Target, flavin reductase like domain-containing protein: MKIEVRSNHTRIIHPKHTYLVTSISKDGKGNVCAVAWASPVSHDPPLLMIALQHGHKTTANIKETGIFTINIPSYKLRDQVIAAGTRSGWDVDKIETIPLTFKEGKTGCPVIEECIGWVECTVRDRYRCGDHTVFVGEVISTMAEETHWKGYWDNPEILLHYGGDQFGMGKKT

Starting nanobody (both chains numbered sequentially): QVQLVESGGGLVQVGGSLRLSCVVSGSTISGRAIGWYRQAPGKRREMVADILTDDRAVYAGSVKGRFTISRDNAKKTSYLQMNNVKPEDTGVYYCRLVNKGVYWGQGTQVTVSS

None of these binders was made or assayed; all structures and binding outcomes are computed predictions.

## Candidate 1

R32F/L52V greatly underperformed the starting design in silico. In CDR1, binder Arg32 had formed a salt bridge with target Glu104, while Leu52 in CDR2 had rested against target Lys106, Thr107 and Ile140. The candidate could not be placed reliably, and either the lost charge or the shorter side chain may have been responsible. The starting design remained the current lead.

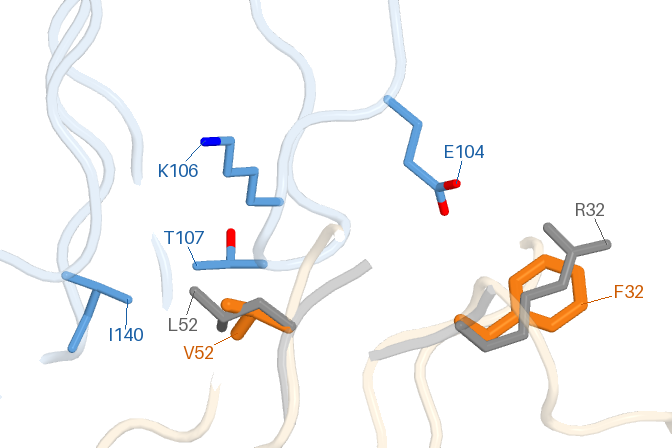
R32F/L52V laid onto the earlier pose near target Glu104, Lys106, Thr107 and Ile140, with old side chains gray, new ones orange and target residues blue. Each close-up shows one of several predicted models, with close polar atoms joined by dashes; the text follows the consensus of the predictions, so the two can differ.

## Candidate 2

With R96G/V98L in CDR3, the modelled interface deteriorated sharply, and both swaps were dropped. Binder Arg96 had only grazed target Thr65, Ile67 and Thr107, and Val98 had lain against target Gly108. No dependable binding mode emerged. Glycine may have loosened the loop, or leucine may have been too long to sit so near the target backbone.

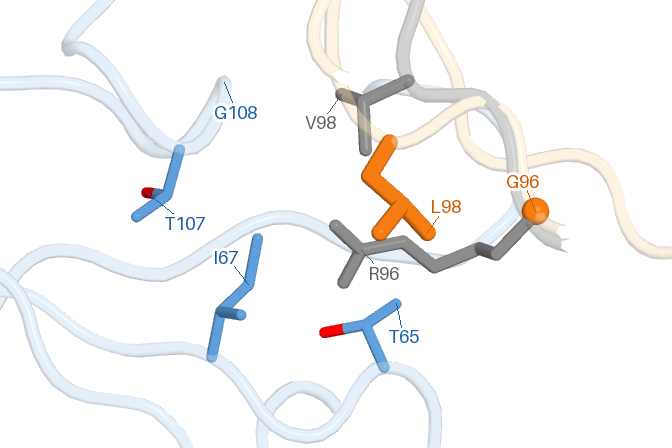
R96G/V98L laid onto the earlier pose beside target Thr65, Ile67, Thr107 and Gly108.

## Candidate 3

The CDR2 pair T53Y/R56T underperformed by a wide margin in silico and was discarded. Binder Thr53 had hydrogen-bonded to the target backbone at Gly105 and Lys106, as Arg56 had at Ile140. The candidate's placement was uncertain, but a bulky tyrosine could plausibly have disturbed the close approach of the two main chains.

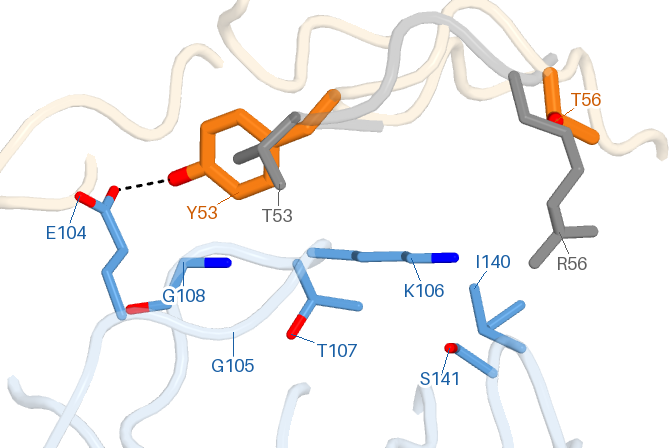
T53Y/R56T with target Glu104 through Gly108, Ile140 and Ser141.

## Candidate 4

R56S/V102A made the modelled interface deteriorate, leaving the current lead unchanged. Binder Ser56 lost the hydrogen bond to target Ile140. In CDR3, Ala102 kept valine's backbone bond with target Lys26 and its contact with Thr65, but no longer packed against Lys26. A new backbone bond between binder Lys100 and target Gly28 apparently did not compensate.

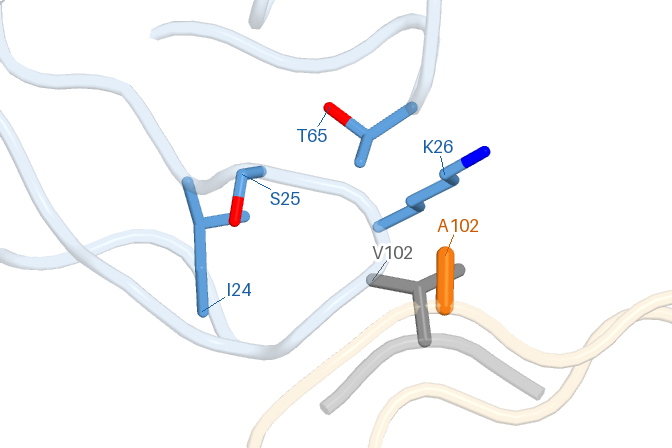
V102A with target Ile24, Ser25, Lys26 and Thr65.

## Candidate 5

In silico, L52N/R56W severely underperformed the current lead and was not kept. Asparagine put a polar amide where binder Leu52 had met target Lys106, Thr107 and Ile140, and tryptophan replaced the flexible arginine that had reached the Ile140 backbone. Without a reliable pose, loss of nonpolar packing was only a possible explanation.

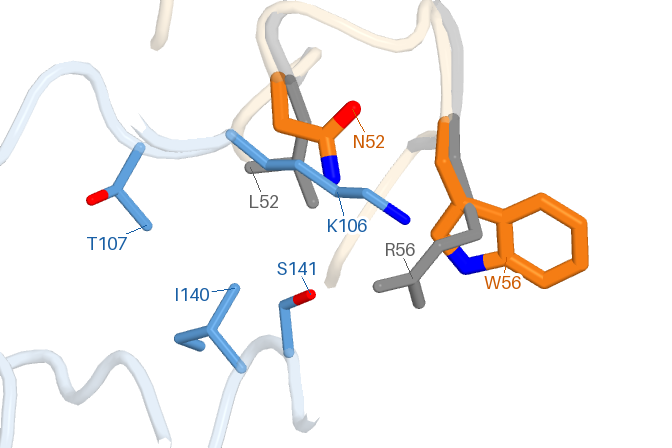
L52N/R56W laid onto the earlier pose near target Lys106, Thr107, Ile140 and Ser141.

## Candidate 6

The modelled interface improved with A33V/R56S, which became the current lead. In CDR1, binder Val33 sat against target Thr107 as alanine had, while Ser56 again gave up the bond to target Ile140. Binder Val102 shifted its packing from target Lys26 to Ile24, a more hydrophobic partner. Because candidate 4 also carried R56S, the difference between them lay in having valine at position 33, 102 or both.

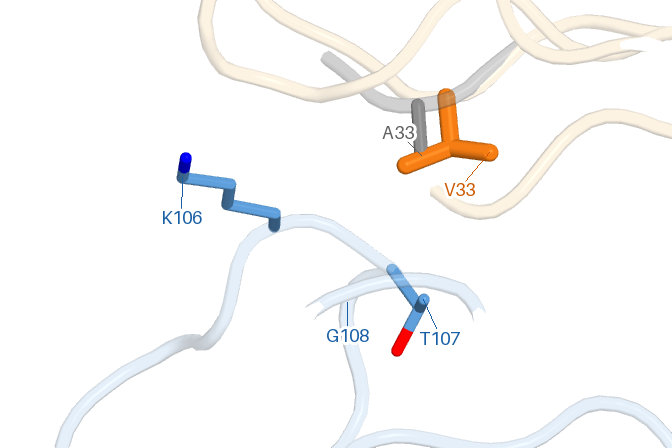
A33V with target Lys106, Thr107 and Gly108.

## Candidate 7

R96K/G101N caused a steep deterioration of the modelled interface and was set aside. Both CDR3 residues had been peripheral, Arg96 skimming target Thr65 and Ile67, and Gly101 skimming target Lys26, Asp27 and Gly28. These faint contacts did not explain why no convincing pose remained, although the loop may have relied on glycine's flexibility.

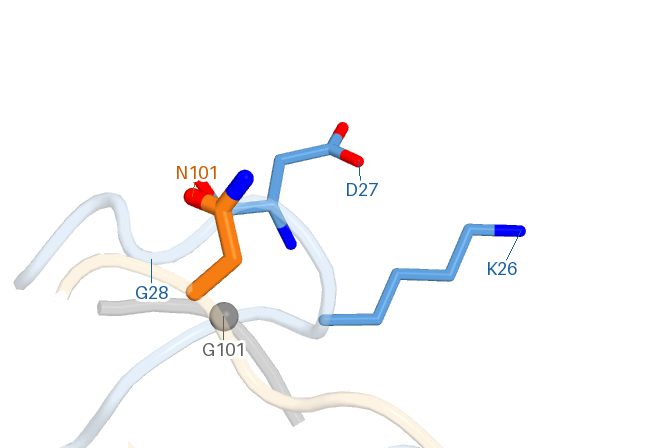
G101N with target Lys26, Asp27 and Gly28.

## Candidate 8

L52V/V58A heavily underperformed in silico, so the current lead stood. Binder Leu52 and Val58, both in CDR2, had converged on target Ile140, with Leu52 also touching Lys106. Shortening both probably left the isoleucine poorly covered, though the candidate's pose was too uncertain to show this.

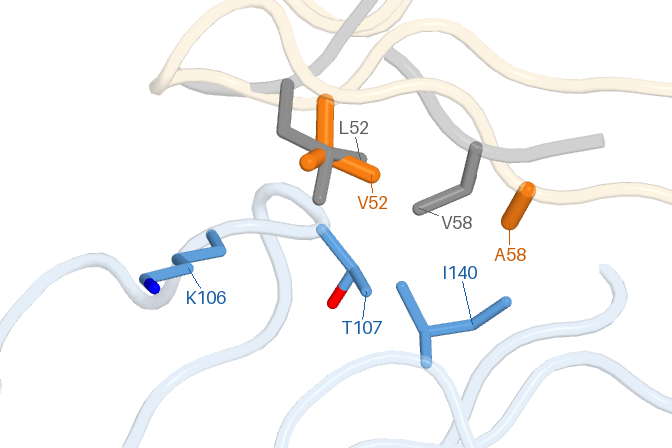
L52V/V58A with target Lys106, Thr107 and Ile140.

## Candidate 9

After D54H/V102I, the modelled interface deteriorated greatly, and neither swap was retained. In CDR2, binder Asp54 had formed a salt bridge with target Lys106, whereas His54 found no stable partner. The nanobody also adopted a different pose, in which Ile102 left target Ile24 and Lys26, bonded to the Thr65 backbone and lay against Gly66 and Thr122. Losing the charge pair may have freed the binder to shift.

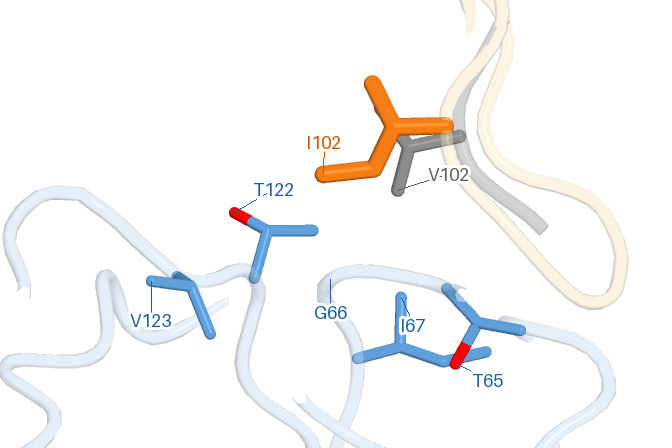
V102I, with the old binder laid onto the new pose, near target Thr65, Gly66, Ile67 and Thr122.

## Candidate 10

L52A/G101L was dropped after underperforming drastically in silico. Alanine removed most of the binder side chain that had covered target Lys106 and Ile140, while leucine added hydrophobic bulk beside the polar target loop from Lys26 to Gly28. Either could have accounted for the absence of a well-defined complex.

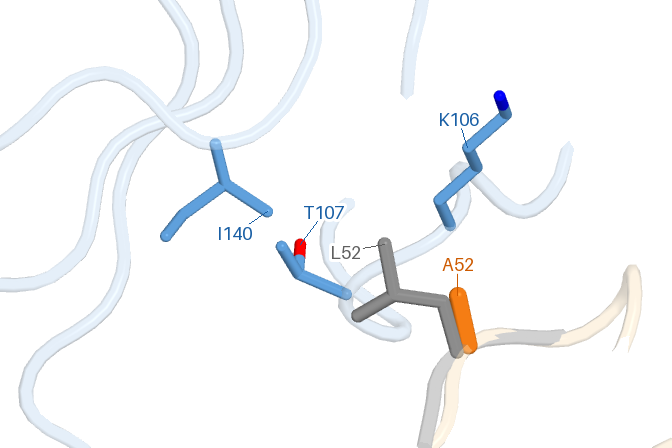
L52A with target Lys106, Thr107 and Ile140.

## Candidate 11

With L52I/V102L, the modelled interface deteriorated severely, and the current lead was kept. Binder Leu52 had contacted target Lys106 and Ile140, and Val102 had nestled against target Ile24 and Thr65. Both swaps preserved hydrophobicity, yet no trustworthy pose was found, suggesting that side-chain shape mattered at one or both sites.

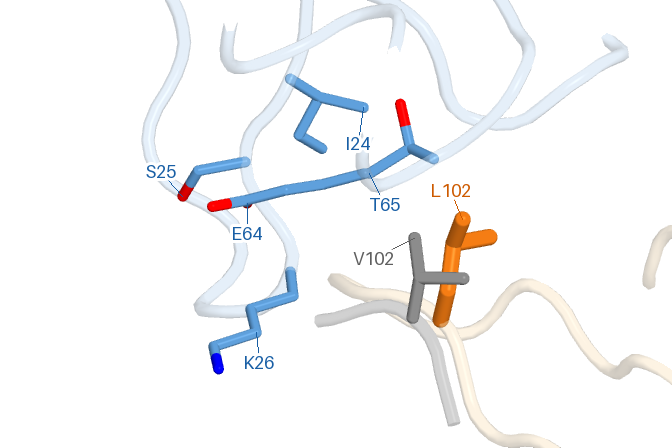
V102L with target Ile24, Lys26, Glu64 and Thr65.

## Candidate 12

V33A/D50W outperformed the current lead in silico and replaced it. Binder position 33 reverted to alanine and still touched target Thr107. In CDR2, Asp50 had made no lasting contact, but Trp50 spread across target Ile67, Thr107 and Ile140. A broad aromatic ring suited this largely nonpolar patch and was the likelier contributor, although it was not tried alone.

In the binder framework, Met47 gained contacts with target Glu138 and Ile140, and Arg44 traded its proximity to the like-charged target Arg126 for a salt bridge with Asp125. Binder Val58 lost contact with target Ile140.

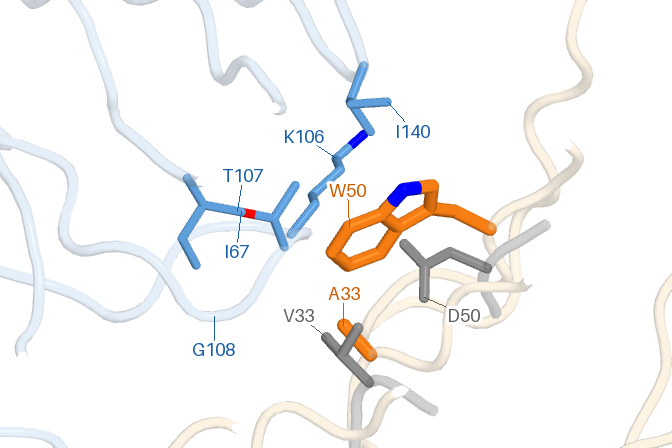
V33A/D50W with target Ile67, Lys106, Thr107, Gly108 and Ile140.

## Candidate 13

A33P/R96K improved the modelled interface, and both swaps entered the current lead. Binder Pro33 kept the contact with target Thr107, and Lys96 kept a hydrogen bond that Arg96 had by then formed with the target Thr65 backbone. Binder Lys100 lost a backbone bond with target Gly28, so the contacts did not explain the gain; proline may have stiffened CDR1. The tolerance of Lys96 here suggested that candidate 7 had suffered from G101N or from its different background.

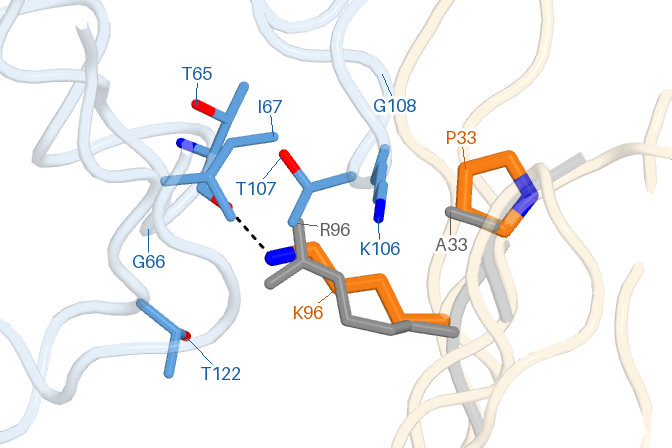
A33P/R96K with target Thr65, Gly66, Ile67 and Thr107.

## Candidate 14

The CDR3 pair K100M/G101R underperformed in silico and was not adopted. Binder Met100, like lysine, merely brushed target Asp27 and Gly28. Arg101 gained packing and a salt bridge with target Asp27, but a charge pair at the rim may have been worth less than the backbone freedom of glycine, consistent with the asparagine and leucine candidates at this position.

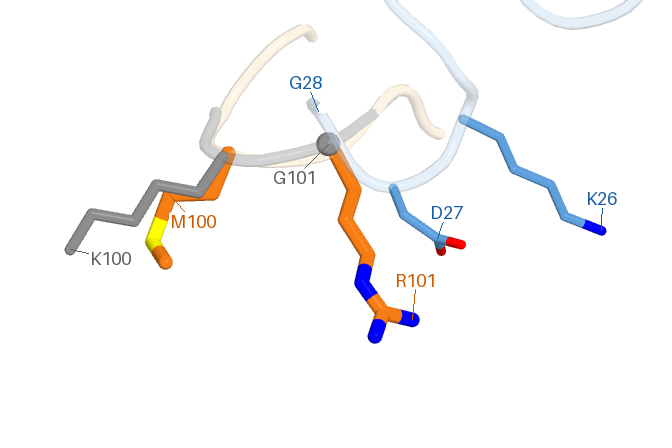
K100M/G101R with target Lys26, Asp27 and Gly28.

## Candidate 15

W50D/V98I brought a large deterioration of the modelled interface and was rejected. Binder Asp50 lost tryptophan's contacts with target Ile67 and Thr107, and Ile98 only grazed those residues instead of resting on Gly108. Binder Tyr37 lost a hydrogen bond to target Thr122, and Met47 parted from target Glu138. New packing of binder Leu52 against target Thr107 and Val102 against target Lys26 apparently fell short of offsetting these losses.

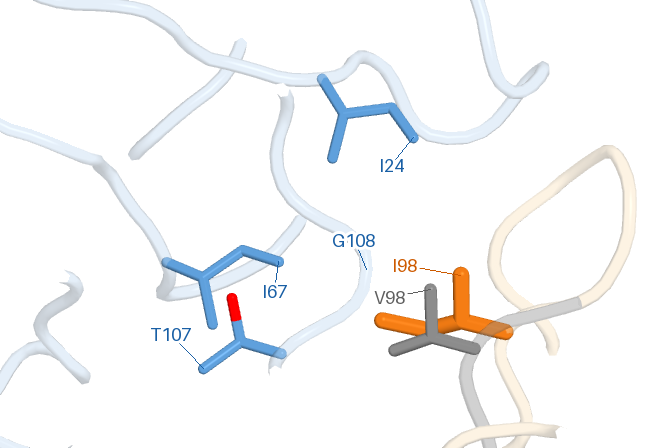
V98I with target Ile24, Ile67, Thr107 and Gly108.

## Final design and target preferences

Candidate 13 was the best overall. It carried A33P/D50W/R56S/R96K, far outperformed the starting design in silico and had a confidently predicted interface.

Final sequence: QVQLVESGGGLVQVGGSLRLSCVVSGSTISGRPIGWYRQAPGKRREMVAWILTDDSAVYAGSVKGRFTISRDNAKKTSYLQMNNVKPEDTGVYYCKLVNKGVYWGQGTQVTVSS

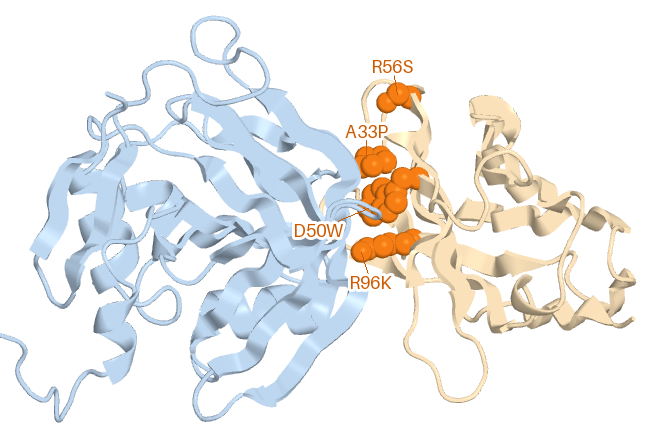
The whole final complex, with the target pale blue, the binder pale orange and side chains that differ from the start as orange spheres.

The predictions favored a nonpolar core over target Ile67, Thr107 and Ile140, built from binder Trp50, Leu52, Met47 and a compact residue at position 33, proline in the best design. Around it, they favored complementary charges, with binder Arg32 facing target Glu104, Asp54 facing Lys106, and Arg44 facing Asp125, although Arg44 was again close to target Arg126 in the final model. Binder Thr53, Lys96 and Val102 hydrogen-bonded to the target backbone, and Tyr37 to target Thr122. Valine was preferred at binder positions 98, against target Gly108, and 102, against target Ile24 and Thr65, whereas binder Arg56 was dispensable.

The predictions disfavored binders that replaced Leu52 or Gly101, resized Val98 or Val102, enlarged Thr53, or removed the charge at position 32 or 54. Because all swaps came in pairs, these preferences for single positions remained inferences.